The target was the sulfurtransferase TusD.

Target sequence: MKYIYTVMVTSSIYSSQNSISSFIFSRTVLNLGHSIYSVFFYGDGIFNGVTTSNMKNVHYINIEEEWKKIHDLHNVKLYLCINSLIQRGVVTKNADLGKEKNKKNISKAFSIVGFSRFLKSVKKSNRFMQF

Starting nanobody, numbered sequentially along the chain: EVQLLESGGGLVQPGGSLRLSCAASGRTSSIIAMGWFRQAPGKGREFVATILVIGGVPYYGDSVKGRFTISRDNSKNTAYLQMNSLRAEDTAVYYCAAYAGSVSLRGNEADVAYWGQGTQVTVSS

A model of the two together, with the target as the first chain:
Amino acid sequence: MKYIYTVMVTSSIYSSQNSISSFIFSRTVLNLGHSIYSVFFYGDGIFNGVTTSNMKNVHYINIEEEWKKIHDLHNVKLYLCINSLIQRGVVTKNADLGKEKNKKNISKAFSIVGFSRFLKSVKKSNRFMQF
Amino acid sequence: EVQLLESGGGLVQPGGSLRLSCAASGRTSSIIAMGWFRQAPGKGREFVATILVIGGVPYYGDSVKGRFTISRDNSKNTAYLQMNSLRAEDTAVYYCAAYAGSVSLRGNEADVAYWGQGTQVTVSS
Repeated sequence: MKYIYTVMVTSSIYSSQNSISSFIFSRTVLNLGHSIYSVFFYGDGIFNGVTTSNMKNVHYINIEEEWKKIHDLHNVKLYLCINSLIQRGVVTKNADLGKEKNKKNISKAFSIVGFSRFLKSVKKSNRFMQF
Repeated sequence: EVQLLESGGGLVQPGGSLRLSCAASGRTSSIIAMGWFRQAPGKGREFVATILVIGGVPYYGDSVKGRFTISRDNSKNTAYLQMNSLRAEDTAVYYCAAYAGSVSLRGNEADVAYWGQGTQVTVSS
């Protein structure tokens, strides 16, 4: 049976292997012929889509780039929760989310969205997976 | 591990209402969704409803859509099933279900990580 997934990622790449597991899961189900409507990055999961300049990392996968590959190859929507970004100081409440300056730390493959897009994704899906 | 404690079952006349509760205790942070299945005499388990913990998105089986409402109190780790316009065919043992990791949104008992003990609902004149 072919599934349509919504995947929620709640873990940072810096604090948990769950973030890496979510990427591996997503790549695996797509390679098996299933679909992912969206990956919704919630809570600390938003750091999967945020570029940190000047960071040295000796043991890393560039997870942002790996998600971008999935987005480009399979047309998977990558959603960053707006409230999670605000709560963690990545964007401000009153910032114009369309401003180029505010988006320099976020790849174009990711979209900043509210919970209505999560609801739409789940309604378009028949399976939900949370990391 | 997680324990599920159901309450609220009983005897009710057709057209009546009941509200089931399912309180989760233990390692409840692993739960991503809660829901209900039911088993009528001589039948297999039938999906009733599911609700996601984050987002509160509900799903219903076709036989109960429009009559039953699932909700959740996150502070109490408790799911509720409001059952209205009850019919004789709603008579069953109702089992609370909790999901960890993944859930089929249209219900699949194979995905259930934890089951309650069941509560009887009887709809009879």

All structures here were computer models, and every effect on binding was predicted from them rather than measured.

## Mutant 1: positions 32 and 105

The first mutant had glutamine in place of Ile32 in CDR1 and phenylalanine in place of Leu105 in CDR3. Predicted affinity was lower, so the starting nanobody remained the template, the best design so far. Ile32 had rested against target Phe128 and Gln130, and Leu105 against target Val122 and residues 125 to 128. The mutant could not be placed reliably, leaving the cause open.

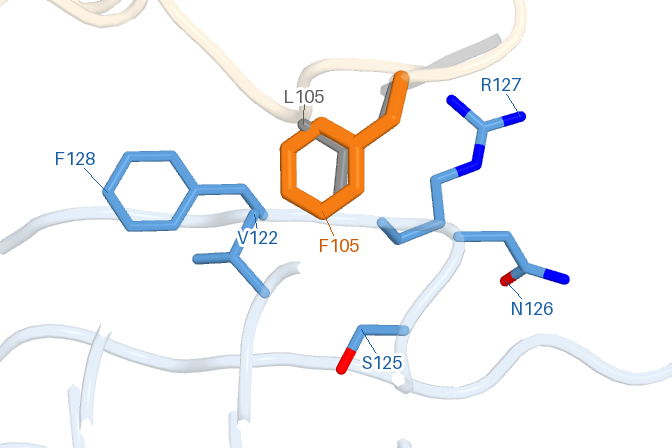
Phenylalanine (orange) in place of Leu105 (gray), with target Val122 and Ser125 through Phe128 in blue. The close-ups each come from a single predicted structure, whose polar contacts are dashed; the description keeps to bonds found in a majority of the models.

## Mutant 2: positions 32 and 105

With asparagine in place of Ile32 and valine in place of Leu105, the nanobody was predicted to bind more weakly than the template. Both positions lost target Phe128, and Val105 touched only target Asn126, without leucine's backbone hydrogen bond. Hydrogen bonds from binder Gly101 and Ser102 also disappeared. Reduced hydrophobic contact may have loosened CDR3.

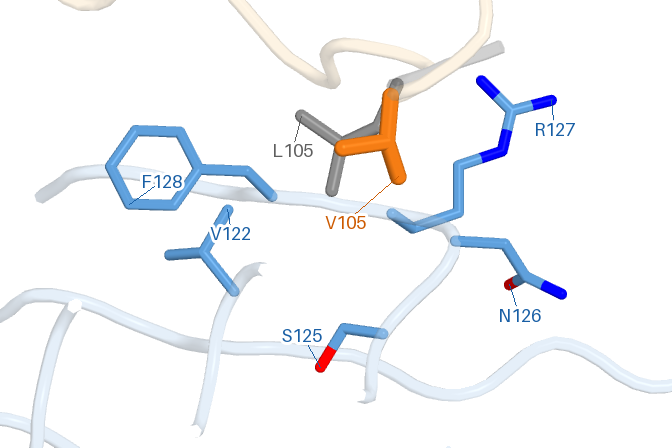
Valine in place of Leu105, beside target Val122 and Ser125 through Phe128.

## Mutant 3: positions 102 and 103

Glycine in place of Ser102 and threonine in place of Val103 left predicted affinity about the same, and neither was kept. Position 102 gave up its hydrogen bond to target Arg127. Position 103 stopped packing against target Phe128 but retained their backbone hydrogen bond, which perhaps mattered more than either original side chain.

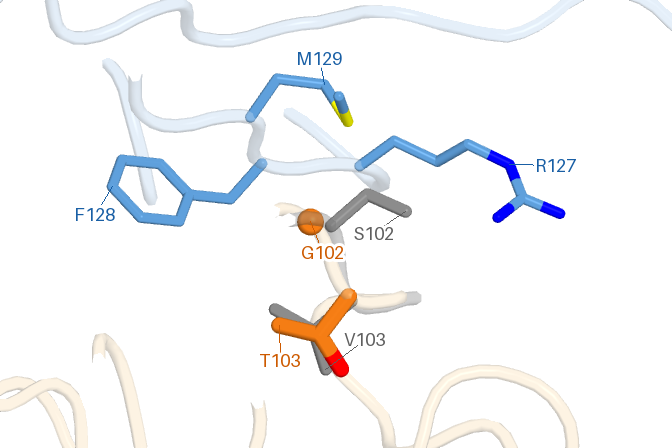
Glycine in place of Ser102 and threonine in place of Val103, with target Arg127, Phe128 and Met129.

## Mutant 4: position 104

Asparagine in place of Ser104, in CDR3, made the modelled interaction weaker. Serine had hydrogen-bonded to target Arg127, whereas asparagine only brushed that residue and its neighbour Asn126. The longer amide apparently could not reproduce the small hydroxyl's geometry.

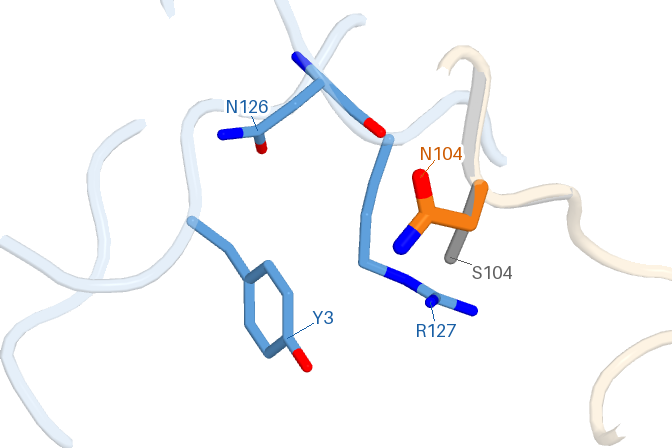
Asparagine in place of Ser104, near target Tyr3, Asn126 and Arg127.

## Mutant 5: position 101

Next came leucine in place of Gly101. It finished about level with the template in the prediction and was not retained. A backbone hydrogen bond with target Gln130 gave way to packing against target Met129, so gain and loss may have cancelled.

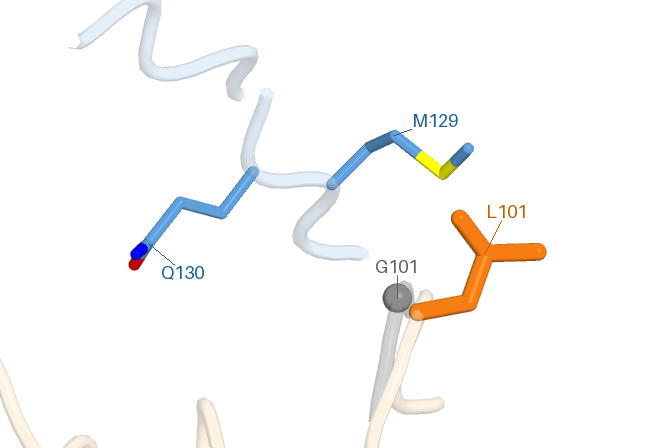
Leucine in place of Gly101, with target Met129 and Gln130.

## Mutant 6: positions 100 and 104

This mutant combined valine in place of Ala100 with threonine in place of Ser104. It was predicted to bind more tightly and became the template. Position 100 made no lasting target contact before or after, and threonine preserved the hydrogen bond to target Arg127, so the contacts did not explain the gain. Either beta-branched side chain might have steadied CDR3.

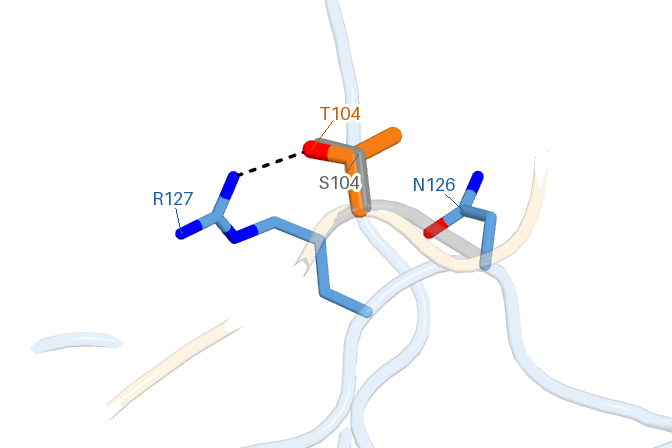
Threonine in place of Ser104, beside target Asn126 and Arg127.

## Mutant 7: position 106

With lysine in place of Arg106, the modelled interaction was essentially unchanged, and the template kept its arginine. Neither side chain engaged the target consistently from this CDR3 position, and the positive charge was conserved.

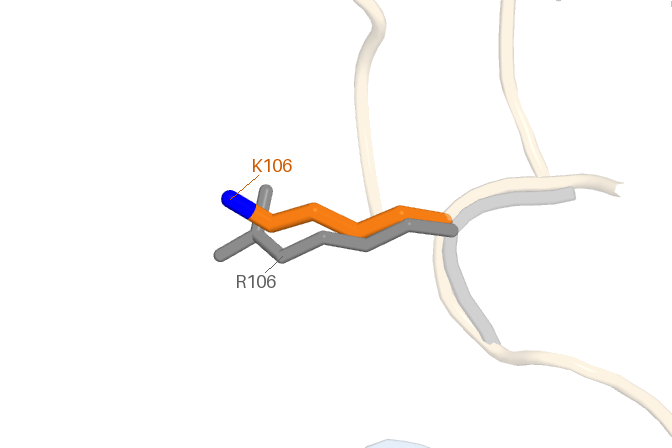
Lysine in place of Arg106, with no target residue near enough to show.

## Mutant 8: positions 54 and 55

In CDR2, alanine in place of Ile54 and isoleucine in place of Gly55 gave much lower predicted affinity. Ile54 had contacted target Met8, Tyr42 and Phe115, of which alanine kept only Met8. Ile55 reached target Tyr42, Phe115 and Phe118, but binder Tyr59 lost its hydrogen bond to the backbone of target Val122. Moving the bulk onto a flexible glycine position may have distorted the loop.

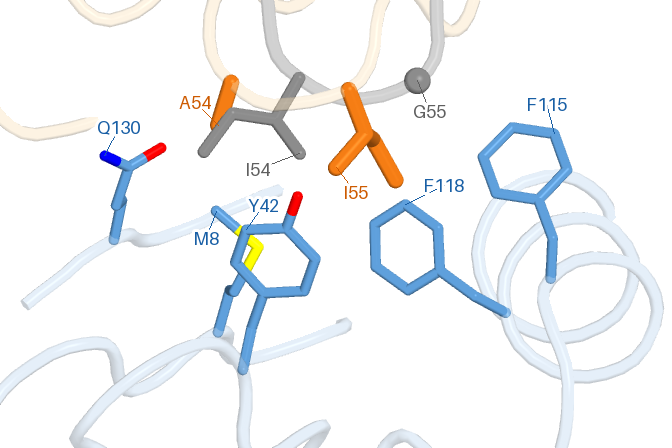
Alanine in place of Ile54 and isoleucine in place of Gly55, with target Met8, Tyr42, Phe115 and Phe118.

## Mutant 9: position 102

Leucine in place of Ser102 came out ahead in the prediction and joined the template. Serine's hydrogen bond to target Arg127 was replaced by packing against both Arg127 and Met129. Arginine has a hydrocarbon stem beneath its charged tip, and together with methionine it probably offered leucine a suitable nonpolar surface.

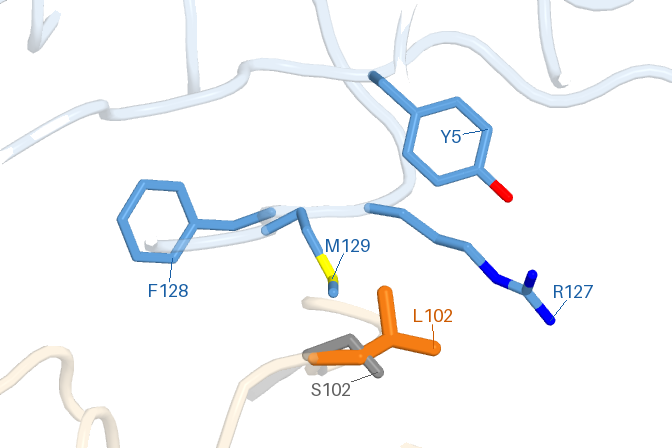
Leucine in place of Ser102, near target Tyr5, Arg127, Phe128 and Met129.

## Mutant 10: positions 100 and 102

Glycine in place of Val100, together with serine in place of Leu102, made the nanobody far less likely to bind, by the model. Serine recovered its hydrogen bond to target Arg127 at the expense of leucine's packing, undoing the previous gain. Position 100 still had no stable target contact, but the size of the drop suggested that glycine added a cost, perhaps through loop flexibility.

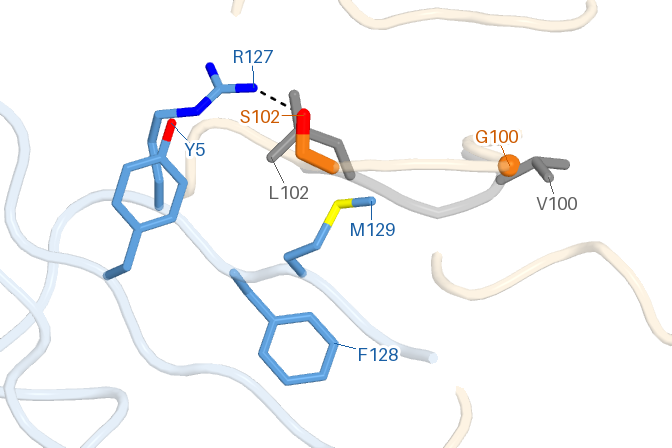
Glycine in place of Val100 and serine in place of Leu102, with target Tyr5 and Arg127 through Met129.

## Mutant 11: positions 54 and 56

Back in CDR2, the substitutions were proline in place of Ile54 and asparagine in place of Gly56. Predicted affinity was higher, and both entered the template. Proline kept target Met8 and exchanged Tyr42 and Phe115 for Phe118 and Phe128. Asn56 found no regular partner, and binder Leu105 lost its packing against target Ser125 and Phe128. Proline's compact ring may have fitted this hydrophobic patch while stiffening the loop, although neither substitution was tested alone.

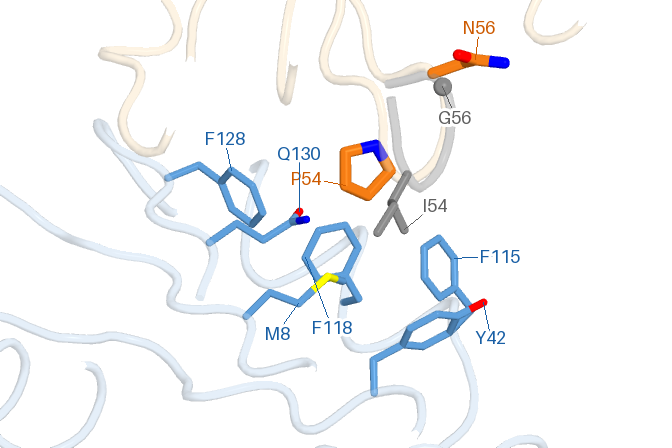
Proline in place of Ile54 and asparagine in place of Gly56, with target Met8, Tyr42, Phe115, Phe118 and Phe128.

## Mutant 12: position 32

A mutant with phenylalanine in place of Ile32 came out behind in the prediction. The ring touched target Gln130 but no longer Phe128. Binder Leu102 and Leu105 gained packing, yet Gly101 lost its backbone bond to target Gln130, and target Arg127 lost both its packing with binder Thr104 and its salt bridge to binder Asp111. Extra bulk in CDR1 may have nudged CDR3 out of position.

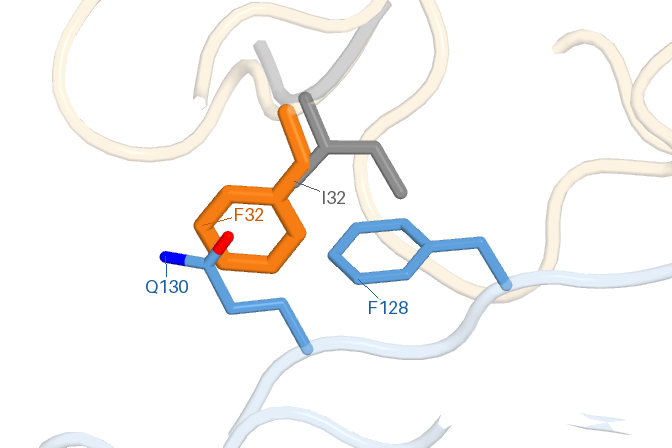
Phenylalanine in place of Ile32, beside target Phe128 and Gln130.

## Mutant 13: positions 54 and 104

With isoleucine in place of Pro54 and tyrosine in place of Thr104, the modelled interaction became much weaker. Position 54 traded target Phe128 for Phe115. Tyrosine lay against target Tyr3, Asn126 and Arg127 but lacked threonine's hydrogen bond, and binder Tyr59 lost its bond to target Val122. Either substitution could have been responsible, though the result fitted a preference for a small hydroxyl side chain at 104.

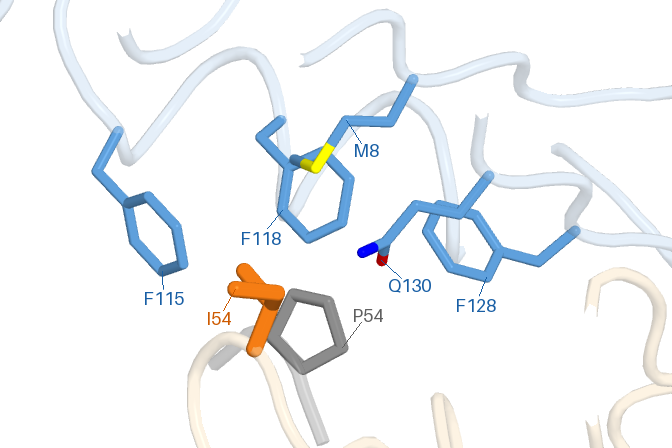
Isoleucine in place of Pro54, with target Met8, Phe115, Phe118 and Phe128.

## Mutant 14: positions 54 and 101

Leucine in place of Pro54 was paired with glutamate in place of Gly101, and predicted affinity fell sharply. The nanobody sat differently on the target. Leu54 now met target Asn83, while Glu101 hydrogen-bonded to target Ser111 and formed a salt bridge with target Arg117. These new partners apparently could not make up for the original hydrophobic patch and backbone pairing.

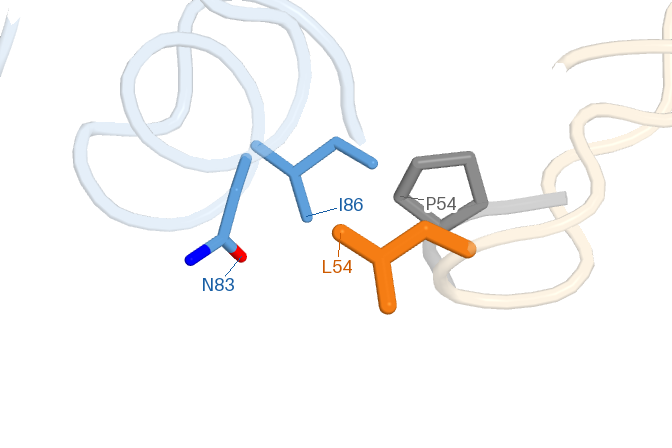
Leucine in place of Pro54 near target Asn83 and Ile86, with the old binder superimposed on the new pose.

## Mutant 15: positions 55 and 105

The mutant carrying aspartate in place of Gly55 and asparagine in place of Leu105 was predicted to bind far more weakly. Gly55 had grazed target Phe115 and Leu119, and Leu105 had lain along target Asn126 and Arg127. No dependable arrangement emerged for the mutant, so a charge beside hydrophobic residues and the loss of leucine's packing were only plausible explanations.

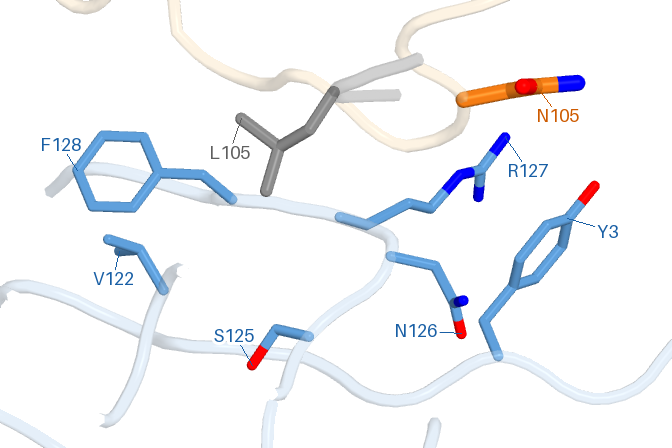
Asparagine in place of Leu105, overlaid on the template's pose, with target Tyr3, Val122 and Ser125 through Phe128.

## Mutant 16: position 52

Alanine in place of Leu52, in CDR2, left predicted affinity much lower. Leucine had bridged the target's helical Phe118 and Val122 and its strand residue Phe128, whereas alanine scarcely reached Val122. Binder Asp111 also lost its salt bridge, and new packing by binder Val57 and Leu105 did not compensate. This single substitution probably left a gap in the hydrophobic centre of the interface.

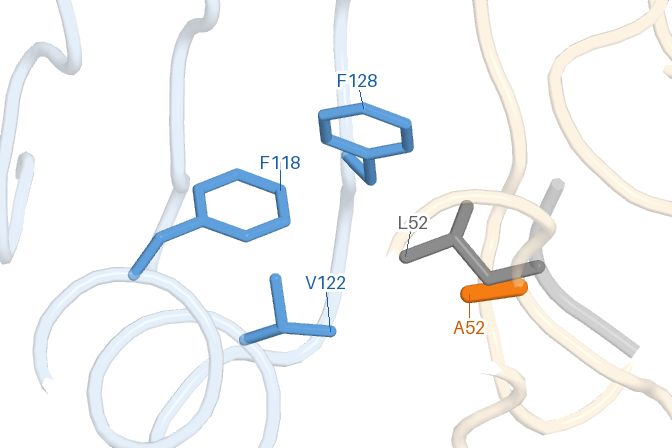
Alanine in place of Leu52, with target Phe118, Val122 and Phe128.

## Mutant 17: positions 52 and 105

Valine in place of Leu52 and tyrosine in place of Leu105 made binding less likely, by the model. Tyrosine kept the backbone bond to target Asn126, packed more widely and added a hydrogen bond to the backbone of target Val122. Valine, however, only skimmed target Phe128, and binder Pro54 lost target Met8. Shortening residue 52 probably outweighed anything tyrosine offered.

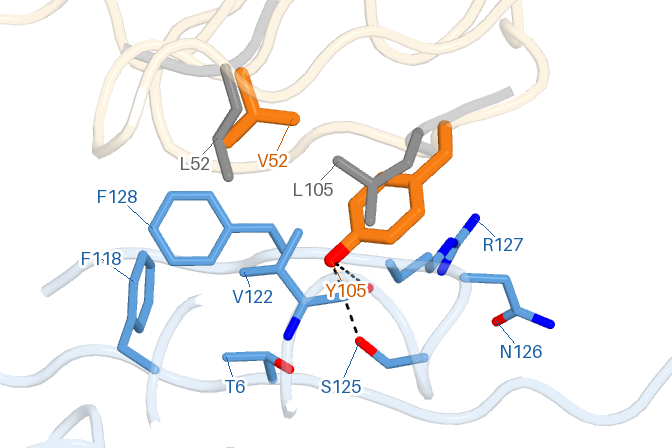
Valine in place of Leu52 and tyrosine in place of Leu105, with target Phe118, Val122 and Ser125 through Phe128.

## Mutant 18: positions 105 and 111

With glutamate in place of Leu105 and glutamine in place of Asp111, the nanobody came out far behind in the prediction. Its position on the target was uncertain, so there were no reliable new contacts to examine. Glutamate put a charge where leucine had packed, and neutral glutamine could not retain the salt bridge to target Arg127. Either might have hurt.

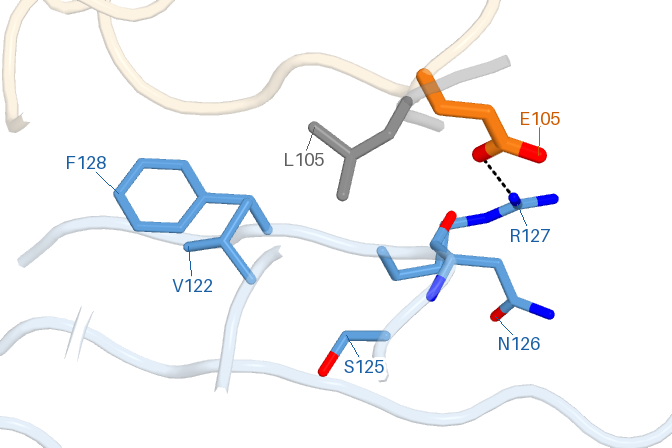
Glutamate in place of Leu105, beside target Val122 and Ser125 through Phe128.

## The resulting design

The best design overall was mutant 11, with far higher predicted affinity than the start and a confidently modelled interface. It carried proline in place of Ile54, asparagine in place of Gly56, valine in place of Ala100, leucine in place of Ser102 and threonine in place of Ser104.

Final sequence: EVQLLESGGGLVQPGGSLRLSCAASGRTSSIIAMGWFRQAPGKGREFVATILVPGNVPYYGDSVKGRFTISRDNSKNTAYLQMNSLRAEDTAVYYCAAYVGLVTLRGNEADVAYWGQGTQVTVSS

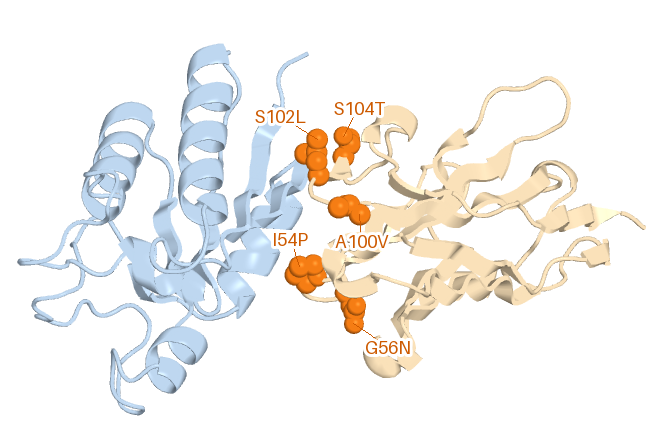
The whole final complex, with the target pale blue, the binder pale orange and the side chains that differ from the start as orange spheres.

## What TusD asked of a binder

The predictions favored hydrophobic cover over target Met8, Phe118, Val122 and Phe128. On the binder, that meant leucine's reach at 52, isoleucine rather than an aromatic ring at 32, and proline at 54, which arrived together with Asn56. Beside them, binder Tyr59 hydrogen-bonded to the backbone of target Val122.

They also favored a CDR3 running along the target's strand, with binder Gly101, Val103 and Leu105 making backbone hydrogen bonds to target Gln130, Phe128 and Asn126, respectively. Target Arg127 was best met in three ways: by leucine packing from binder position 102, a small hydroxyl side chain at 104 and a salt bridge from Asp111.

The clearest things to avoid, by the model, were a shorter side chain at binder position 52, phenylalanine at 32 and asparagine at 104. Mutants that replaced Gly55, put glycine at 100 or replaced Leu105, especially with a polar or charged residue, also fell behind, although each of those substitutions was only seen alongside another.